Designing a minibinder against holo-ACP synthase

The target was holo-ACP synthase from Flavobacteriales, an enzyme that attaches the phosphopantetheine arm to acyl carrier protein. The site was mostly helical, with hydrophobic side chains set among charged ones.

Target sequence, possibly a single domain: MISVGNDIEEVSRFRRLLEIKPQMLQRIFSQYEWEYSLSKNQAQTLAGIWCAKEAVVKAVFNIKTIDVLDVQIQHHKSGAPYVFDILHFEMFANFEFSISISHTKNYATAICIVQKLF

Starting binder, 65 residues: QNLLELAHLIDHTLVRIIAIMIYEDRQEYKNSGEDDEEEARKLRMLEEWAREDIARELEEQRRRQ

Backbone model:
């Protein structure tokens, strides 16, 4: 079984929130995700991570409905993103997630492929 | 129409989540009795932005129907 999800998001939404009250965004990203974004172009980075969370939700939709806020994205030393955790991760132990994130100055996008490992 | 009601009319997950958090923060500020002019200003700016963003999403939804 292979399933796919994707998402696209306006970077400006994140840039505007960061300008007014960044604490608002801190509540919807993990501590790790937030700290990762601080050394980067923060608006693009957070928009990309959000797209990755949404892509994961869409990719598993026919398996289980999950909350986007329960998905945590982290990055390997190479810079490649990966799914670090989904609340109640045990149910996905037999699945492999692959994600990719891209940006322009105005948009971020992400794709998630999930497949059963059997 | 209050922000919470508007947020539940749209299909955009991020915009809805943010709008709900703004609504809740404004209610908490009102209930605190605190006089923090900077916080009040930030919350007003956020609500205005959210209402504009929701209006855009509702218009896009309308065109798809």
């Amino acid at each position: 079984m292979i399933s796919v999800g994707n998402d696209i998001e306006e970077v400006s939404r994140f840039r505007r929130l960061l300008e007014i009250k960044p604490q608002m965004l801190q509540r919807i990203f993990s501590q790790y995700e937030w700290e990762y974004s601080l050394s980067k172009n923060q608006a693009q980075t957070l928009a990309g991570i959000w797209c990755a969370k949404e892509a994961v939700v869409k990719a598993v939709f026919n398996i289980k409905t999950i909350d986007v806020l329960d998905v945590q994205i982290q990055h390997h030393k190479s810079g490649a993103p990966y799914v670090f955790d989904i609340l109640h991760f045990e149910m996905f132990a037999n699945f492999e997630f692959s994600i990719s994130i891209s940006h322009t100055k105005n948009y971020a996008t992400a794709i998630c492929i999930v497949q059963k490992l059997f | 129409q209050n922000l919470l009601e508007l947020a539940h009319l749209i299909d955009h997950t991020l915009v809805r989540i943010i709008a709900i958090m703004i609504y809740e923060d404004r209610q908490e500020y009102k209930n605190s009795g605190e006089d923090d002019e900077e916080e009040a200003r930030k919350l007003r700016m956020l609500e205005e932005w959210a209402r504009e963003d929701i209006a855009r999403e509702l218009e896009e939804q309308r065109r798809r129907q």

All structures and binding outcomes here were computed, and none was measured at the bench. The binder met the target mainly through its second and third helices. Each trial was built on the current lead, initially the starting binder, and compared with it.

Trial 1. L14K changed binder Leu14, which sat on helix 2 against target Glu9, Phe14 and Trp50, and K42L changed a helix 3 lysine that grazed target Ile20. The variant ranked far worse. It had no reliable pose from which to read contacts, but burying a charge between aromatic rings was a plausible cost.

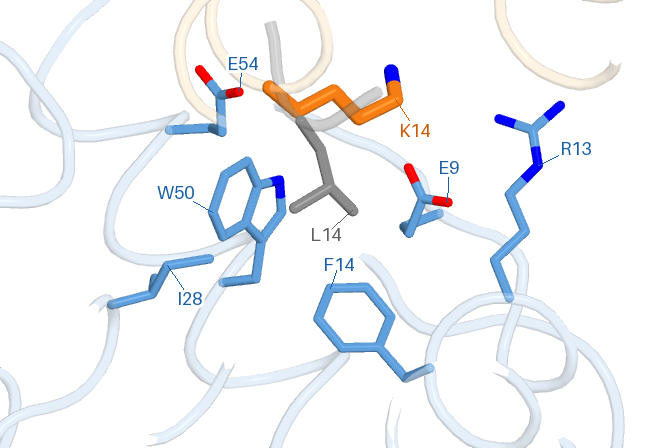
L14K near target Glu9, Phe14 and Trp50, with the old side chain gray, the new one orange and target residues blue. Throughout, dashed lines are the polar contacts of just the one model drawn; a bond that most other predictions lack is treated as absent in the text.

Trial 2. H12L replaced a loop histidine that hydrogen-bonded to target Glu9 and Arg13, while L14Y replaced the leucine against target Phe14 and Trp50. Predicted affinity was far lower, and the model could not place the binder with confidence. Leucine's side chain cannot make histidine's hydrogen bonds, and tyrosine may have been too bulky at position 14.

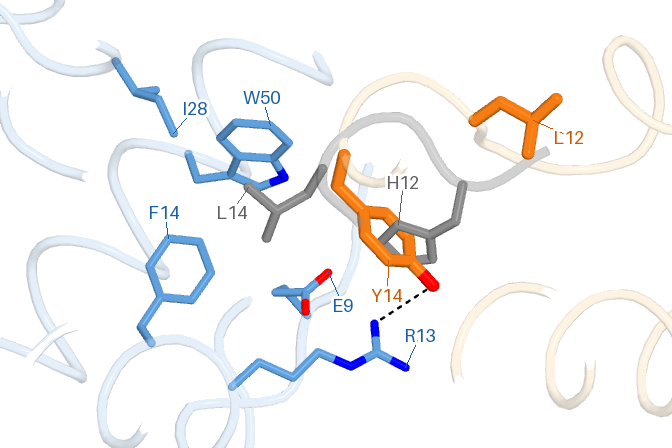
L14Y and H12L near target Glu9, Arg13, Phe14 and Trp50.

Trial 3. H12F took away the same hydrogen bonds, and L43V shortened a helix 3 leucine that only brushed target Lys21. This pair ranked far below the current lead. Binder Phe12 still leaned on target Arg13 but formed no hydrogen bonds, and binder Glu57 lost its salt bridge to that arginine. Binder Val43 remained marginal, so a weakened polar network seemed the likelier cause.

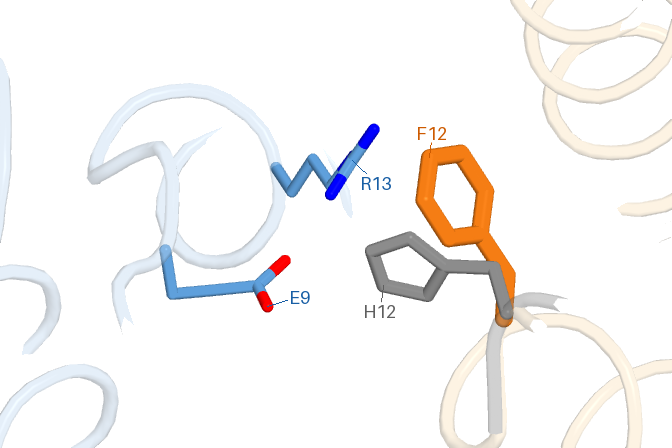
H12F beside target Glu9 and Arg13.

Trial 4. L14W and M21Y enlarged two helix 2 residues: the leucine against target Phe14 and Trp50, and a methionine lying across target Met24, Arg27 and Ile28. The result ranked far worse, with no dependable pose. Rigid rings may not have fitted where flexible chains had, though either edit could have been responsible.

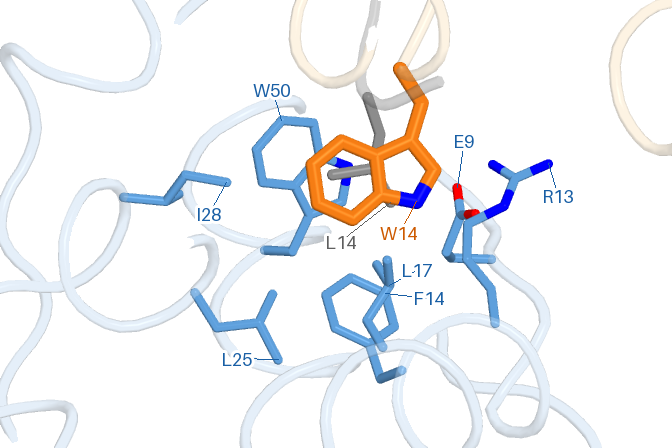
L14W among target Phe14, Leu17, Ile28 and Trp50.

Trial 5. On helix 3, L46W replaced a leucine nestled against target Ile20, Lys21 and Met24, and R56Y removed a salt bridge to target Glu10. Predicted affinity fell sharply. Binder Trp46 reached only Lys21, Tyr56 scarcely met the target, and binder Glu39 lost its salt bridge to Lys21. Poorer packing and lost charge pairs probably both contributed.

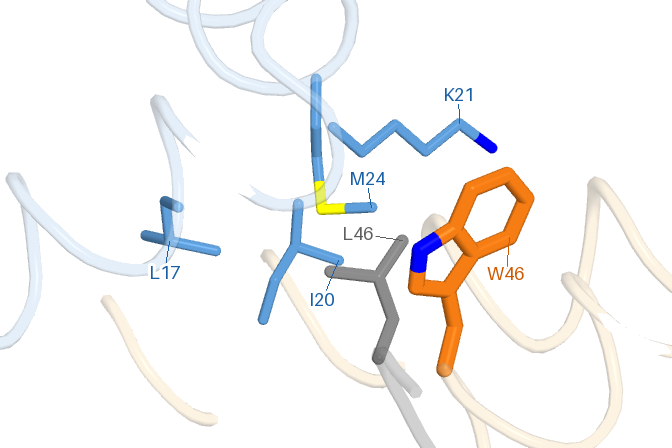
L46W near target Ile20, Lys21 and Met24.

Trial 6. I22M altered a helix 2 isoleucine touching target Met24, and E39M removed the helix 3 glutamate paired with target Lys21. The design ranked far worse and yielded no trustworthy pose. Methionine cannot replace a salt bridge, which offered one possible explanation.

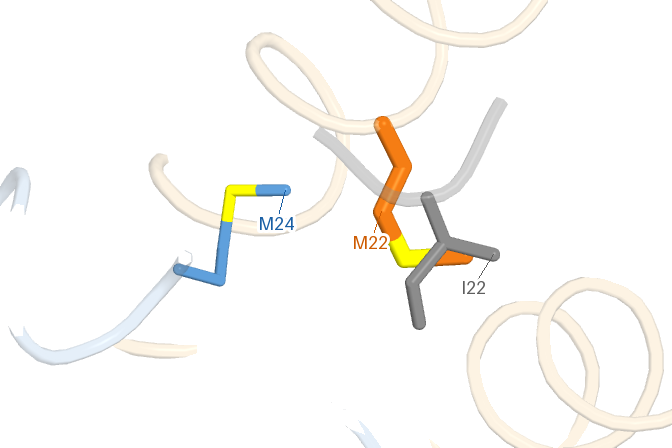
I22M beside target Met24.

Trial 7. H12N changed the histidine bonded to target Glu9 and Arg13, and T13R changed a helix 2 threonine resting on target Glu54. This variant ranked better and became the current lead. The binder's new Arg13 formed a salt bridge with Glu54 and reached target Val68, while Asn12 touched the histidine's partners only lightly. A long cation suited the acidic neighbor, but the two edits were not tested apart.

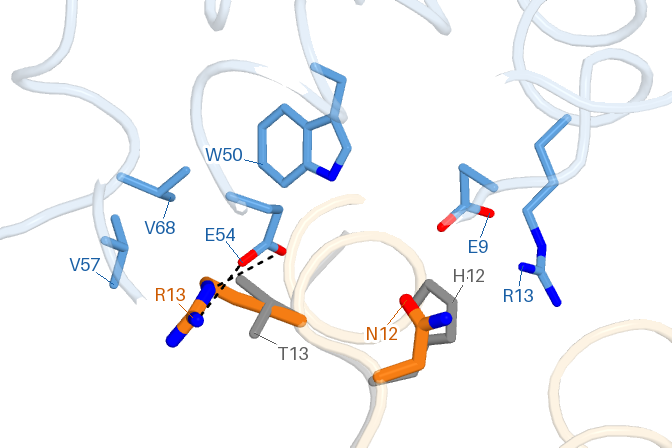
T13R and H12N with target Glu9, Arg13, Glu54 and Val68.

Trial 8. I18L reshaped a helix 2 residue touching target Leu17, and L43K put a charge where leucine had skimmed target Lys21. Predicted affinity was much lower. Both new residues kept those contacts, although binder Ile17 came away from target Trp50. Altered branching or repulsion between lysines might have mattered, but the contacts did not explain so large a drop.

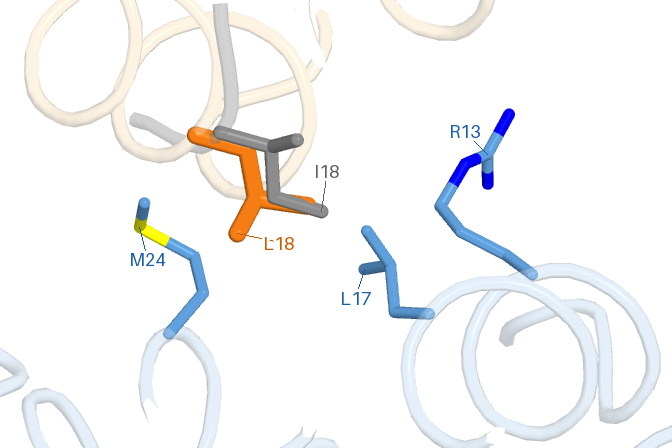
I18L near target Arg13, Leu17 and Met24.

Trial 9. M45K and L46K replaced two helix 3 residues that together covered target Ile20, Lys21 and Met24. The pair ranked far worse. Binder Lys45 made no lasting contact, Lys46 touched only Lys21, and the salt bridge from binder Glu39 disappeared. Lysines were probably a poor match for a greasy patch already flanked by positive charge.

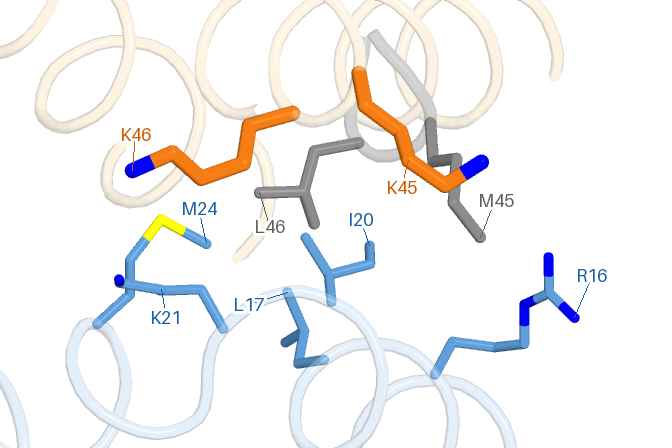
L46K and M45K facing target Arg16, Ile20, Lys21 and Met24.

Trial 10. L14Y and L46F put rings in place of two leucines, one against target Glu9, Phe14 and Trp50, the other against target Ile20, Lys21 and Met24. The ranking was far worse. Binder Tyr14 hydrogen-bonded to the backbone of target Arg13 and reached target Leu25, but left Glu9, while Phe46 lost Met24. The added bulk may have shifted the helices, and new contacts did not make up for it.

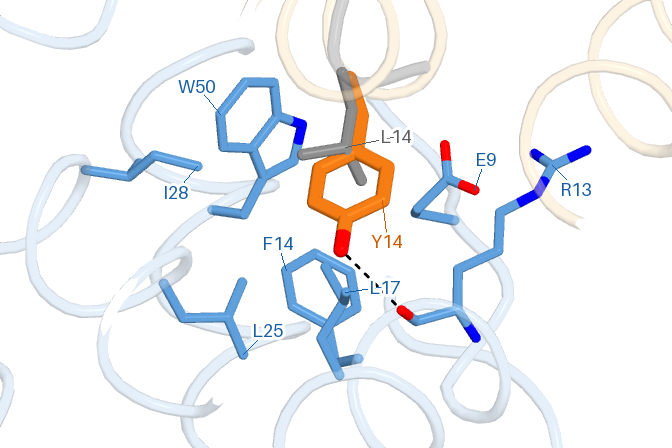
L14Y among target Arg13, Phe14, Leu25 and Trp50.

Trial 11. I17R replaced a helix 2 isoleucine on target Trp50. D53N neutralized a helix 3 aspartate that paired with target Arg13 but also lay near target Glu10. Predicted affinity was higher, and both edits joined the current lead. Binder Arg17 formed a salt bridge with target Asp67 and lay against Leu69. Binder Asn53 hydrogen-bonded to target Arg13, and binder Trp49 gained a bond to that arginine's backbone. The amide plausibly kept a useful contact while relieving repulsion from Glu10, though either edit could have supplied the gain.

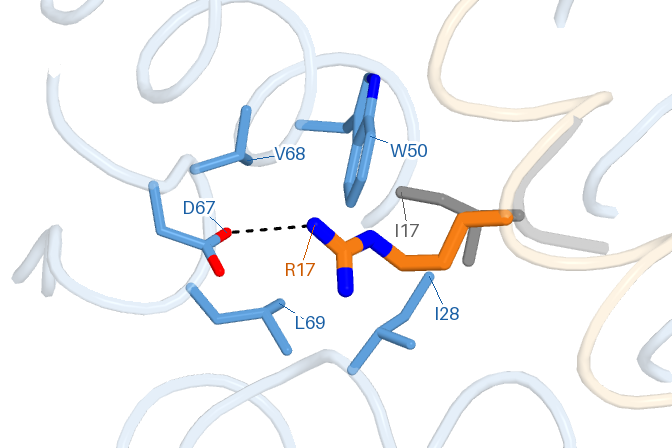
I17R near target Trp50, Asp67 and Leu69.

Trial 12. N12Y replaced the binder asparagine, by now hydrogen-bonded to target Glu9, and E57Q removed a helix 3 salt bridge to target Arg13. The variant ranked worse. Binder Tyr12 bonded to and lay against both Glu9 and Arg13, whereas Gln57 had no stable partner. The lost charge pair may have outweighed the tyrosine's additions.

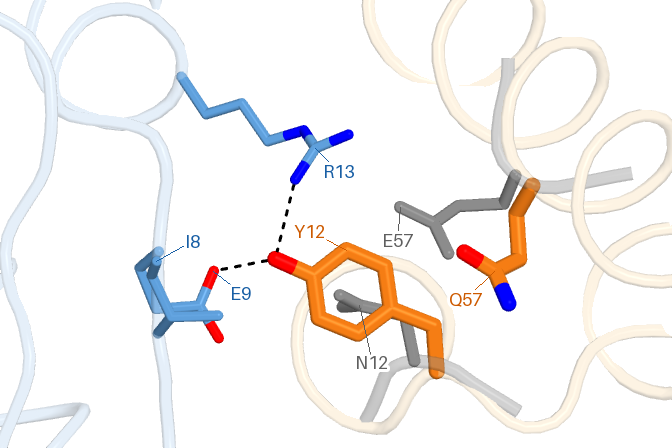
N12Y and E57Q near target Ile8, Glu9 and Arg13.

Trial 13. R13K changed the binder arginine paired with target Glu54, and L14M changed the leucine against target Glu9, Phe14 and Trp50. Predicted affinity was about the same, so the current lead stayed. Binder Lys13 touched Glu54 without a salt bridge, and Met14 kept both aromatic partners while losing Glu9. A flexible hydrophobic chain apparently served as well as leucine.

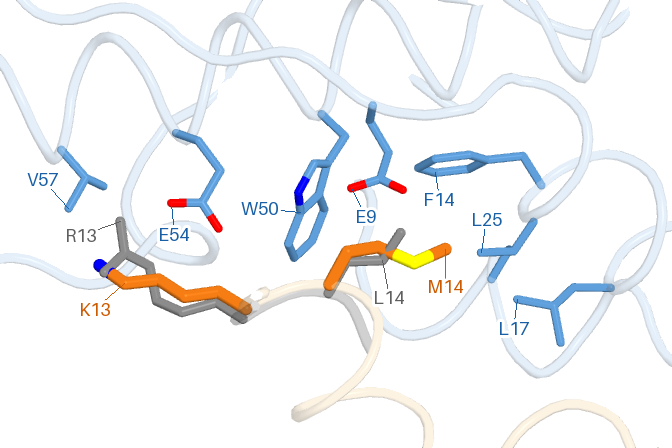
L14M and R13K with target Glu9, Phe14, Trp50 and Glu54.

Trial 14. R13Q and R17A removed the binder arginines that paired with target Glu54 and Asp67, respectively. The ranking was essentially unchanged, and neither edit was kept. Binder Gln13 still rested on Glu54, while Ala17 made no persistent contact. Both salt bridges therefore looked dispensable, hinting that the earlier gains owed something to the accompanying asparagines.

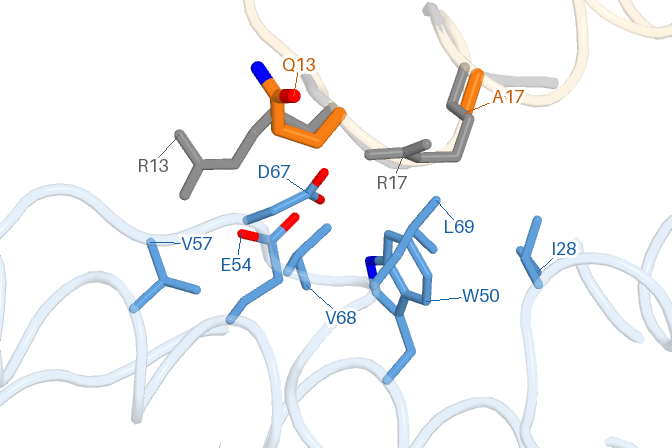
R13Q and R17A near target Glu54, Asp67 and Leu69.

Trial 15. M45E replaced the binder methionine on target Ile20. W49F shrank a helix 3 tryptophan that lay across target Arg13, Arg16 and Leu17 and bonded to the Arg13 backbone. The design ranked about level with the current lead, which was retained. Binder Glu45 kept Ile20 and added a salt bridge to Arg16, while Phe49 preserved the packing without the hydrogen bond. Either both edits were mild or their effects canceled.

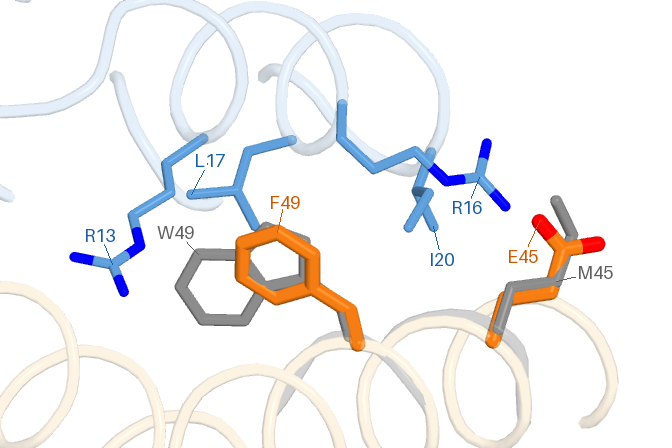
W49F and M45E against target Arg13, Arg16, Leu17 and Ile20.

Trial 16. L14H put a polar ring in place of the leucine against target Phe14 and Trp50, and I18V trimmed the isoleucine on target Leu17. Predicted affinity dropped steeply, and the binder's placement was uncertain. Weaker hydrophobic packing along helix 2 was a reasonable guess at the cause.

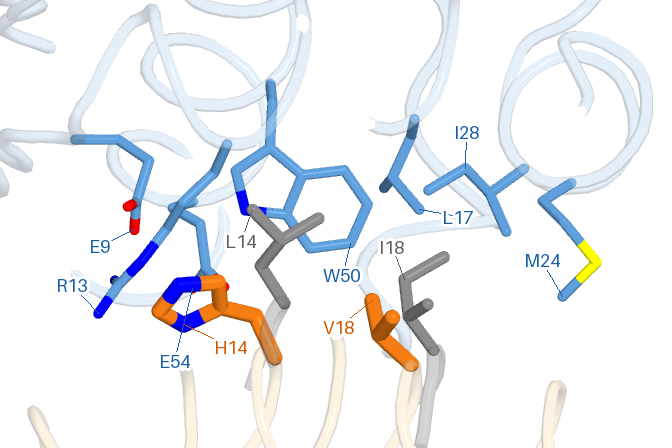
L14H and I18V, laid onto the earlier design's pose, near target Glu9, Leu17, Met24 and Trp50.

Trial 17. K42F replaced a binder lysine at the fringe of target Ile20 and Lys21, and L46E replaced the leucine against those two and Met24. This variant ranked worse. Binder Phe42 only grazed Ile20, while Glu46 kept all three contacts but formed no salt bridge. Placing an unpaired charge against hydrophobic side chains probably carried a cost.

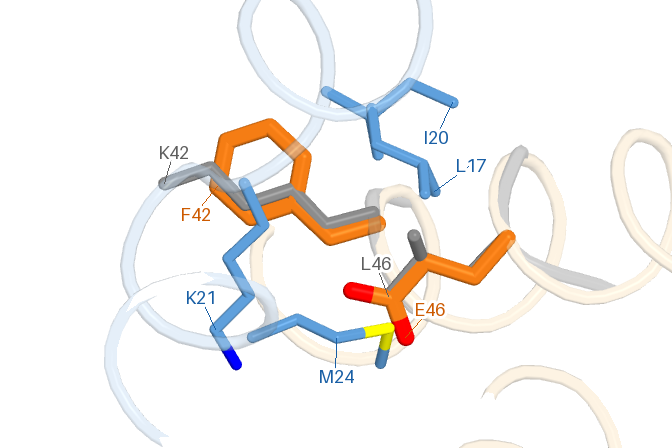
L46E and K42F near target Ile20, Lys21 and Met24.

The best design came from trial 11 and carried H12N, T13R, I17R and D53N. It ranked far better than the start, with a confidently predicted interface.

Final binder: QNLLELAHLIDNRLVRRIAIMIYEDRQEYKNSGEDDEEEARKLRMLEEWARENIARELEEQRRRQ

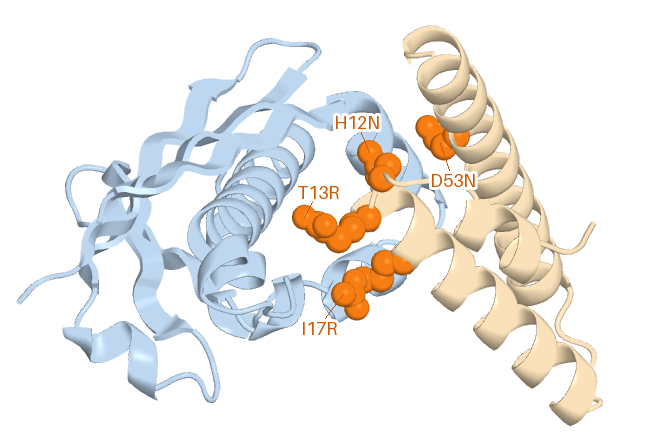
The final complex, with the target pale blue, the binder pale orange and side chains that differ from the start as orange spheres.

Because edits came in pairs, preferences at single positions remained inferences. The predictions favored a hydrophobic center of modest-sized side chains: leucine or methionine at binder position 14 against target Phe14 and Trp50, and leucine at 46 against target Ile20, Lys21 and Met24. Binder Ile18 on target Leu17 and Met21 across target Met24, Arg27 and Ile28 completed that surface, with tryptophan or phenylalanine at 49 covering target Arg13, Arg16 and Leu17.

Around that center, the predictions favored asparagine at binder positions 12 and 53, near target Glu9 and Arg13, and retention of the salt bridges from binder Glu39, Arg56 and Glu57 to target Lys21, Glu10 and Arg13, respectively. Binder positions 13 and 17 were forgiving, and 45 accepted glutamate alongside Phe49. The changes to avoid, by these predictions, were rings or charges at 14 and 46, purely hydrophobic residues at 12, and added lysines facing the target's Lys21 patch.